Shaping a minibinder against a bacterial azoreductase

The starting design is a minibinder of 68 residues that rests its second helix against a bacterial FMN-dependent NADPH-azoreductase. All structures and outcomes here are computed, and none has been checked by experiment.

Target sequence: MITVLFGGSRPEGNTAQLTKMALKGHDYEWFDLTQYRLNPVRDVRHDGSVITVYEDDYKKIIDKVLASDTVIFASPVYWYSLSASLKAFIDHWSETLMDPDYRDFKTKMSEKDFRLIIVGGDFPKVKAKPCITQMKYSLEFLGGTLSGYIIGTAEKPGDIKKDSYALDRAQEWQETLSRNE

Starting binder: QEMTPEEQMELMMIVMIFALLLLALAAEAKKSGGSDSKEIQKKLYKIQSGRAEALDKFERKRLRRRRR

Predicted complex (target, then binder):
Amino acid sequence: MITVLFGGSRPEGNTAQLTKMALKGHDYEWFDLTQYRLNPVRDVRHDGSVITVYEDDYKKIIDKVLASDTVIFASPVYWYSLSASLKAFIDHWSETLMDPDYRDFKTKMSEKDFRLIIVGGDFPKVKAKPCITQMKYSLEFLGGTLSGYIIGTAEKPGDIKKDSYALDRAQEWQETLSRNE
Amino acid sequence: QEMTPEEQMELMMIVMIFALLLLALAAEAKKSGGSDSKEIQKKLYKIQSGRAEALDKFERKRLRRRRR
């Protein structure tokens, strides 16, 4: 089972195109995070206050992630960082860690194949490396591992087709994602 | 884990090619006296991006050979 968490604003843009190319021939579920409500995570201090449950769409997304064997994060590079929607999803991990309904959260995250695809227009293979490190450390804190990543270069619609390096990496994922070895 | 002599030579060629490109860029930067600093910086990022791609391709090629 493969689940894609897509944080881009263009469902047919360069990031989505590269991600779908990597998944050619595979069944997957696709979450366009911009189509879901992900409230800001609030740091509630203990002062006798009432615990507030934030109502949003996080539960349906994280439940699907926890049921998946492979999770692919896909984001354009915005200001040399991951998209706000993808970051909002990741921020909810603090809440999940404390939720008694998710006692197995870290165990399940530790068993998954996590991969990251990012696409940017300003030398992302140099300038967007912090996105990779940020995801790596976030997953490592949960006991998980970032198994692989692809950095694509594209600015205008369709430019990703010109990045033969990124296309070759995506084609390799078609093979490695299909192998059950 | 150890590289074969062929792999060592390939890696050395990659490193040397990009080192020569960086030296040439440094010489260009000195000759311009800083008047083209933005253009020089773009060329630097382009060289660094090409190096990152070449090194990644080299390592993935090594990993494929080990699986066979």
């Amino acid at each position: 089972m493969i689940t894609v968490l897509f944080g881009g604003s263009r469902p047919e843009g360069n990031t989505a195109q590269l991600t779908k190319m990597a998944l050619k021939g595979h069944d997957y579920e696709w979450f366009d995070l911009t189509q879901y409500r992900l409230n800001p995570v609030r740091d509630v201090r203990h002062d006798g206050s009432v615990i507030t449950v934030y109502e949003d769409d996080y539960k349906k997304i994280i439940d699907k992630v926890l049921a998946s064997d492979t999770v692919i994060f896909a984001s354009p590079v915005y200001w040399y960082s991951l998209s706000a929607s993808l970051k909002a999803f990741i921020d909810h991990w603090s809440e999940t860690l404390m939720d008694p309904d998710y006692r197995d959260f870290k165990t399940k995250m530790s068993e998954k194949d996590f991969r990251l695809i990012i696409v940017g227009g300003d030398f992302p293979k140099v300038k967007a490396k912090p996105c990779i490190t940020q995801m790596k450390y976030s997953l490592e804190f949960l006991g998980g591992t970032l198994s692989g990543y692809i950095i694509g270069t594209a600015e205008k619609p369709g430019d990703i087709k010109k990045d033969s390096y990124a296309l070759d990496r995506a084609q390799e994922w078609q093979e490695t994602l299909s192998r059950n070895e | 884990q150890e590289m074969t002599p062929e792999e060592q030579m390939e890696l050395m060629m990659i490193v040397m090619i990009f080192a020569l490109l960086l030296l040439a860029l440094a010489a260009e930067a000195k000759k311009s006296g800083g008047s083209d600093s933005k253009e020089i910086q773009k060329k630097l990022y382009k060289i660094q991006s090409g190096r990152a791609e070449a090194l990644d391709k080299f390592e993935r090629k090594r990993l494929r050979r080990r699986r066979r």

The binder's Y45 lies against target F123, V126 and K127, and its K46 also meets F123. Binder E53 nestles against target K125 and Y165, forming a salt bridge with the lysine while sitting near the like-charged D163. Binder D56 hydrogen-bonds to target Y165 and pairs with target R169. Further along, binder R60 presses against that same positive R169, and binder R64 pairs with target E172. Every edit is made to the binder, starting from the baseline, the best design so far.

In round one, what do Y45→R, E53→Q and R64→L do to binding?

Result: They greatly impair predicted binding, and the baseline stays. No reliable pose emerges. Together they remove an aromatic ring and the charges behind the salt bridges to target K125 and E172, so the blame cannot be divided.

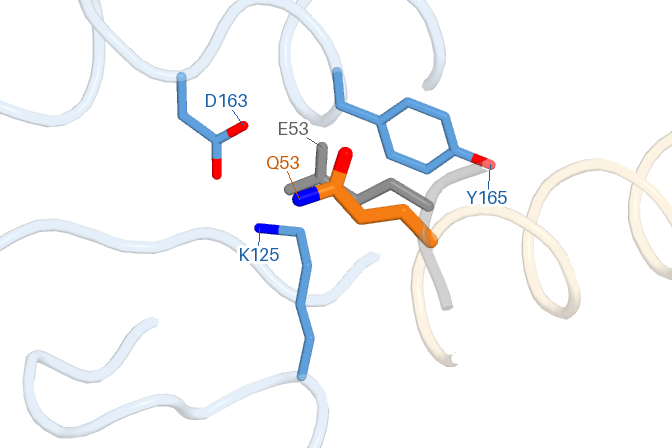
E53→Q beside target K125, D163 and Y165, with the old side chain gray, the new one orange and target residues blue. These views use one predicted model apiece and draw its polar contacts as dashes; the text goes by what most predictions agree on, which may be fewer bonds.

Can we order Y45→Q alone without worrying about losing binding?

Result: No, predicted binding drops sharply, and the binder has no dependable placement. Glutamine probably cannot replace the broad ring that tyrosine lays against target F123, V126 and K127.

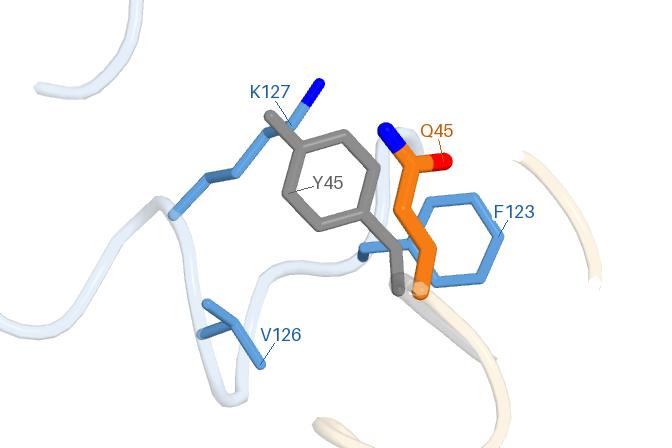
Y45→Q with target F123, V126 and K127.

Where does L23→A stand relative to the baseline?

Result: About level in predicted binding, so it is not kept. Neither side chain at this first-helix position makes lasting contact with the target.

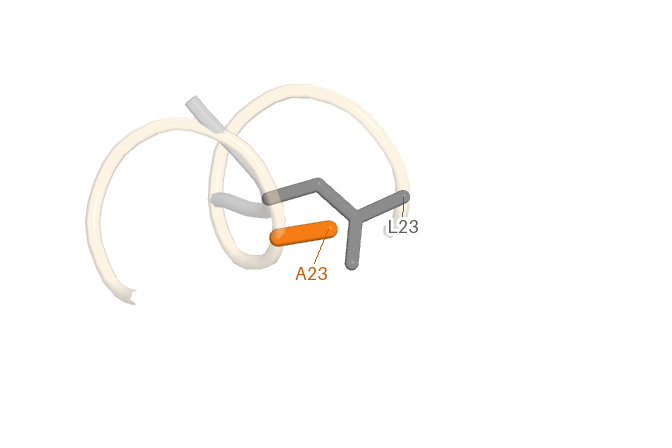
L23→A, with no target residue near enough to draw.

What does R62→V do to binding?

Result: It leaves predicted binding essentially unchanged, and R62 stays. Although this position is on the binding helix, neither arginine nor valine consistently reaches the target.

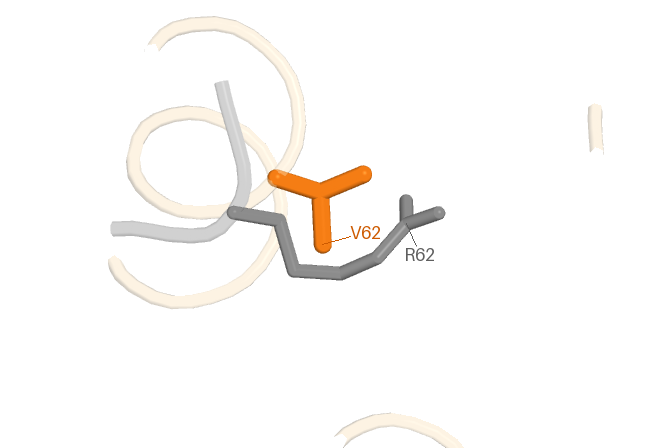
R62→V, with no target residue close enough to show.

Can we make R64→F without losing binding?

Result: Yes, binding is expected to hold steady, though the edit is not adopted. The salt bridge to target E172 disappears and phenylalanine finds no regular partner, which suggests that this bridge contributes little.

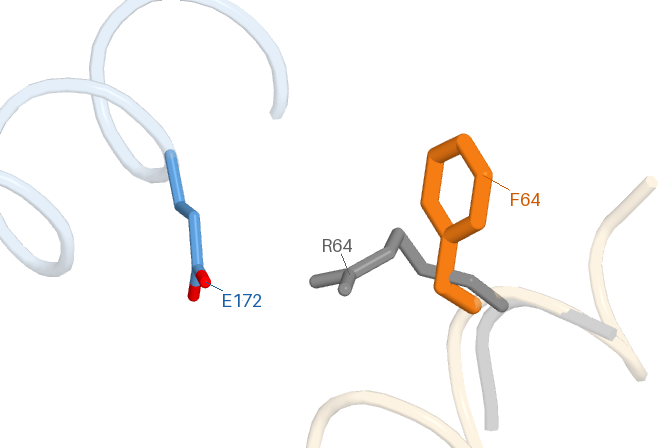
R64→F with target E172.

Where does a variant with K42→R, Y45→D and E53→D stand?

Result: Far behind the baseline in predicted binding, with no trustworthy pose. Binder K42 only grazes target F123, whereas the other two positions make substantial contacts. Aspartate offers no ring at 45, and at 53 it keeps the charge but may fall short of target K125.

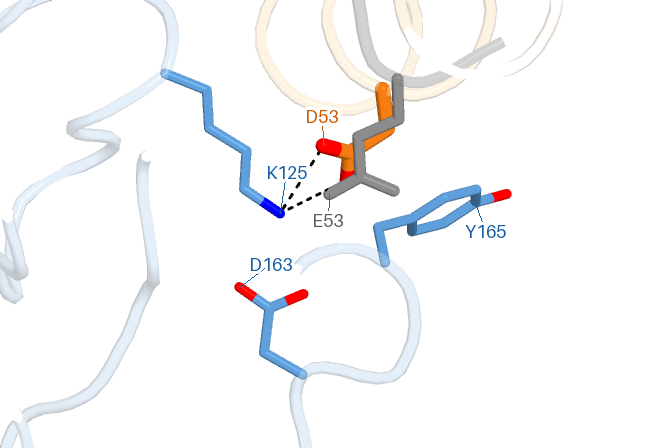
E53→D with target K125, D163 and Y165.

How do Y45→E, A52→L and R67→K affect binding?

Result: They severely weaken predicted binding and leave the placement uncertain. In the baseline, A52 just brushes target K125 and R67 has no settled contact. Putting a charge in place of the ring beside target F123 and V126 is the likeliest cause, though this round does not isolate it.

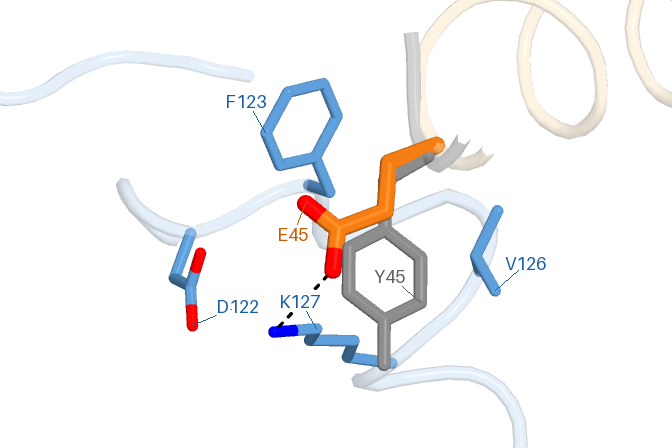
Y45→E with target D122, F123, V126 and K127.

Is D56→S safe to order?

Result: No, predicted binding drops, and no clear pose remains. Aspartate hydrogen-bonds to target Y165, rests against it and pairs with target R169. Serine, shorter and neutral, cannot form the salt bridge and may not reach the tyrosine.

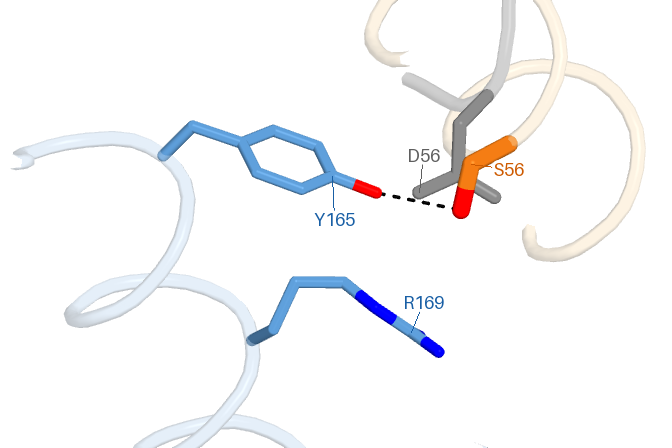
D56→S with target Y165 and R169.

Where do Y45→F, S49→P and R64→H leave the design?

Result: Far behind in predicted binding, so the starting design remains the baseline. The variant cannot be placed reliably. Phenylalanine keeps the ring at 45, and the bridge from 64 has already looked dispensable. Suspicion falls on proline, which may distort the helix where S49 skims target F123, K125 and V126, although the lost tyrosine hydroxyl could also matter.

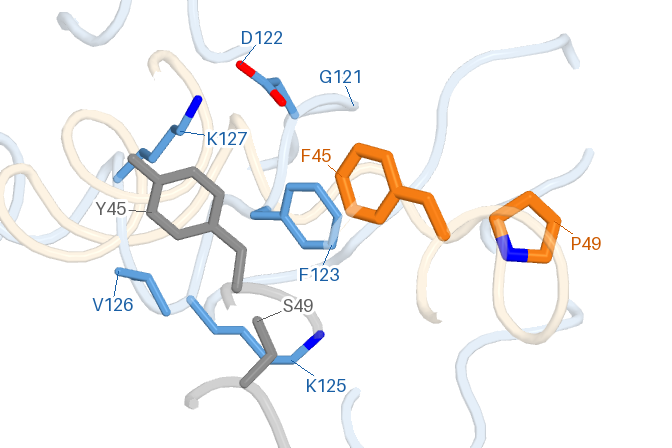
Y45→F and S49→P laid onto the earlier design's pose, with target residues including F123, K125, V126 and K127.

What do Q1→N, A52→N and K57→D do to binding?

Result: They enhance predicted binding, and all three enter the baseline. Where alanine hardly reaches target K125, N52 hydrogen-bonds to its backbone. Position 57, previously without a steady partner, now lightly touches target Y165 and R169, and a negative charge plausibly suits that arginine. Position 1, in a loop, stays uninvolved.

Nearby, binder K42 settles against target F123 and binder E53 gains a backbone hydrogen bond with target Y165. Binder D56 gives up its packing against target Y165 and its bridge to R169, gaining a hydrogen bond to target Y149. No single edit can claim the improvement.

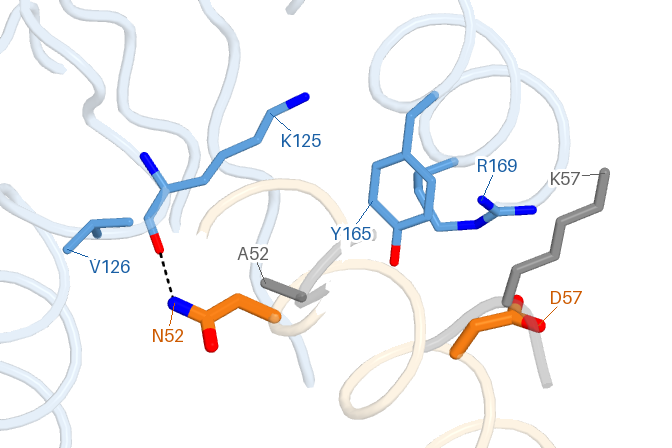
A52→N and K57→D with target K125, V126, Y165 and R169.

Can we order K46→Y, S49→M and E53→F without risking binding?

Result: No, predicted binding falls steeply, with no convincing pose. Phenylalanine cannot keep the salt bridge to target K125. Positions 46 and 49 make only glancing contact around target F123, and bulkier groups may fit poorly there.

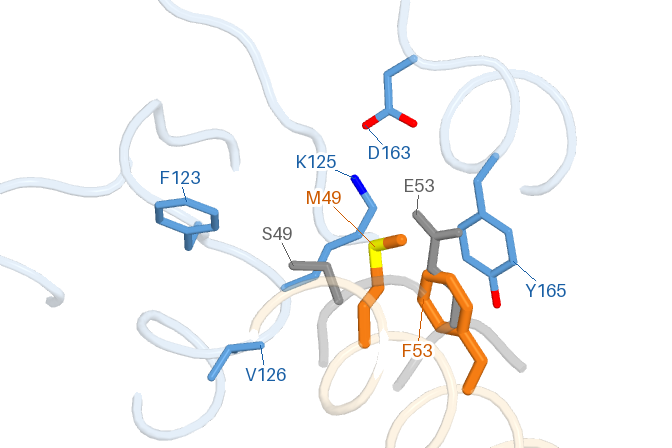
E53→F and S49→M with target F123, K125, V126, D163 and Y165.

Where does R60→N stand against the baseline?

Result: Ahead in predicted binding, and it is carried forward. Arginine pairs with target E172 but also crowds the positive R169. Asparagine instead lies against target G148 and Y149, in a strand, and hydrogen-bonds to the Y149 backbone. Relief of repulsion and this new bond probably both help.

The pose shifts too. Binder L63 comes to rest on target S147 and Y149, while binder D57 nears the like-charged target E172. Binder K42 loses its packing with target F123, and binder R64 its bridge to target E172.

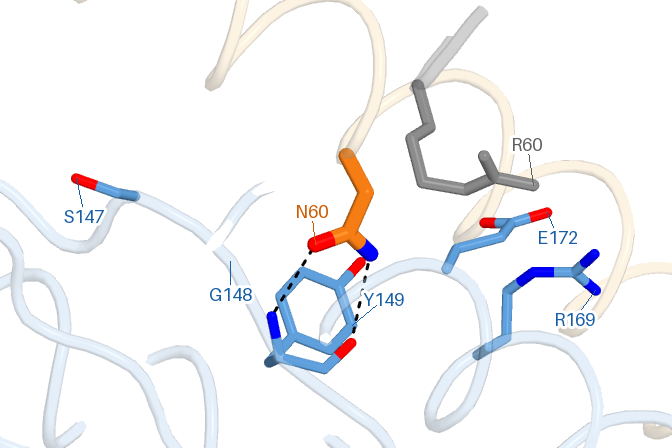
R60→N with target S147, G148, Y149, R169 and E172.

What happens to binding with S32→V, A54→P and E59→D?

Result: Predicted binding suffers badly, and the edits are dropped. Binder S32, in the first helix, and A54 have no stable target contacts, and E59 only brushes target Y149. Those contacts explain little, and the variant lacks a reliable pose. Proline disrupting the binding helix is a reasonable inference, since it cannot donate a backbone hydrogen bond.

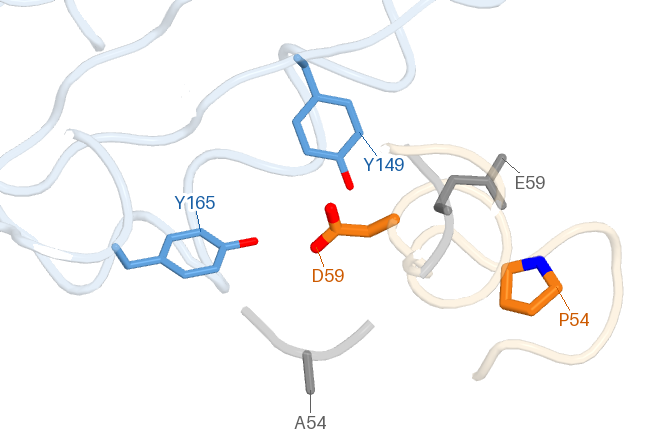
E59→D and A54→P with target Y149 and Y165.

Can we make Y45→H, N52→L and N60→Q and keep binding?

Result: No, a large loss is predicted, and the placement becomes unclear. Histidine offers target F123 and V126 a smaller, more polar ring. Leucine's side chain cannot hydrogen-bond to the target K125 backbone, and glutamine may be too long for the bond to target Y149. Any of these could contribute.

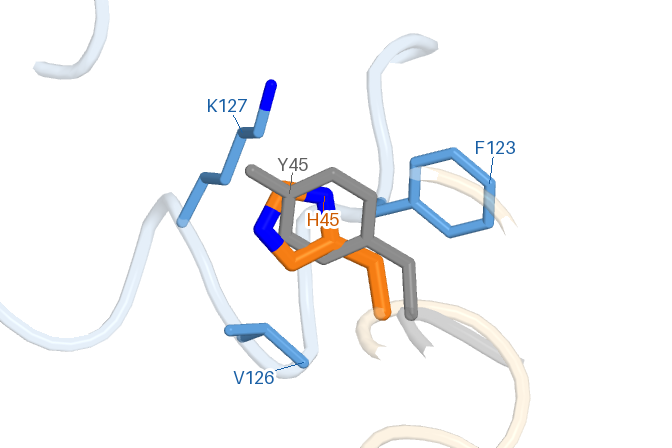
Y45→H with target F123, V126 and K127.

How does a variant with S49→P, N52→S and R67→E compare with the baseline?

Result: It falls far behind in predicted binding, without a credible pose. Proline again enters the helix, and serine may not reach the target K125 backbone. In this baseline, R67 hydrogen-bonds to the backbone of target E111 and K112 and leans on target D113, an acidic setting likely to disfavor glutamate.

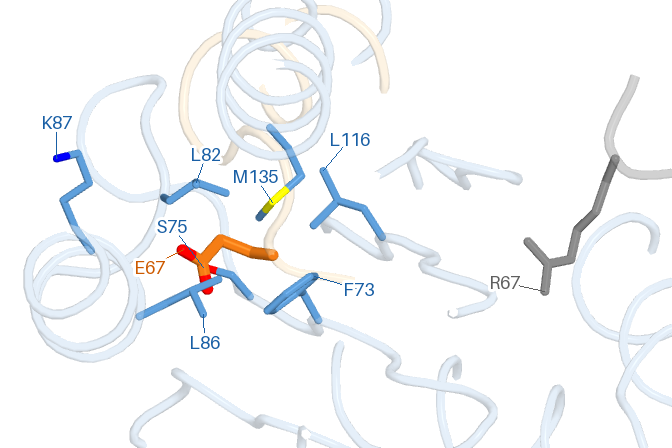
R67→E laid onto the earlier design's pose, with target residues including F73, L82, K87 and M135.

What do Q48→M, E59→D and K61→R do to binding?

Result: They enhance predicted binding, and all three are kept. Methionine fits its nonpolar chain against target V126, which glutamine scarcely reaches. D59 turns a faint contact with target Y149 into packing and a hydrogen bond, and adds a salt bridge to target K136. Position 61 has no steady contact either way. The credit cannot be split, but E59→D appearing here strengthens the case against proline in its earlier combination.

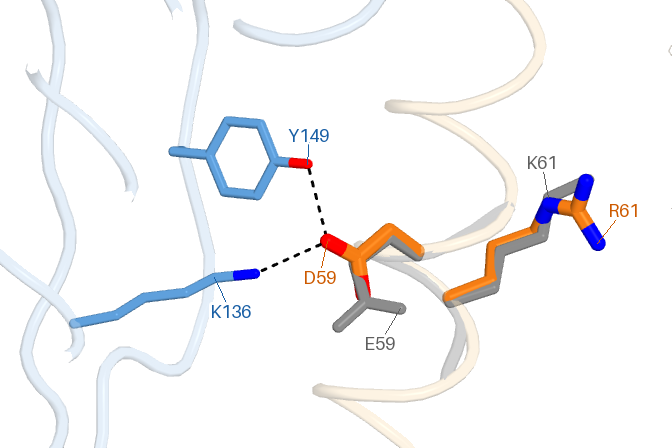
E59→D and K61→R with target K136 and Y149.

This design is the best overall, with a confidently modelled interface and predicted binding far better than the start.

Final binder: NEMTPEEQMELMMIVMIFALLLLALAAEAKKSGGSDSKEIQKKLYKIMSGRNEALDDFDNRRLRRRRR

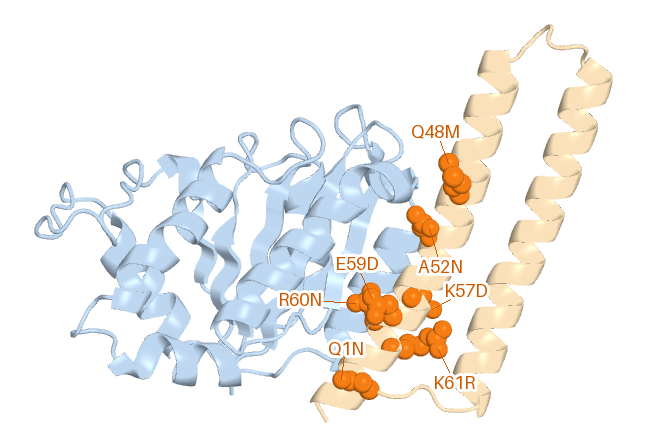
The final complex, with the target pale blue, the binder pale orange and side chains that differ from the start as orange spheres.

So what does this target want? The predictions favor an unbroken helix with tyrosine at 45 against target F123, V126 and K127, and a nonpolar neighbor such as M48 beside that valine. They favor short amides at 52 and 60, bonding to the target backbone at K125 and Y149. They also favor acidic side chains facing the target's positive ones: binder E53 with target K125, D56 with K129, D57 with R169 and D59 with K136. Binder D56, D59, N60 and the nonpolar L63 gather around target Y149, while binder R67 donates hydrogen bonds to the target backbone at E111 and K112.

Binder positions 23, 62 and 64 tolerate the single edits tried on the starting design. The predictions argue directly against glutamine at 45 and serine at 56, and prefer asparagine to arginine at 60. Less directly, because the edits come in groups, they warn against replacing E53, losing the amide at 52, reversing the charge at 67 or putting proline in the binding helix.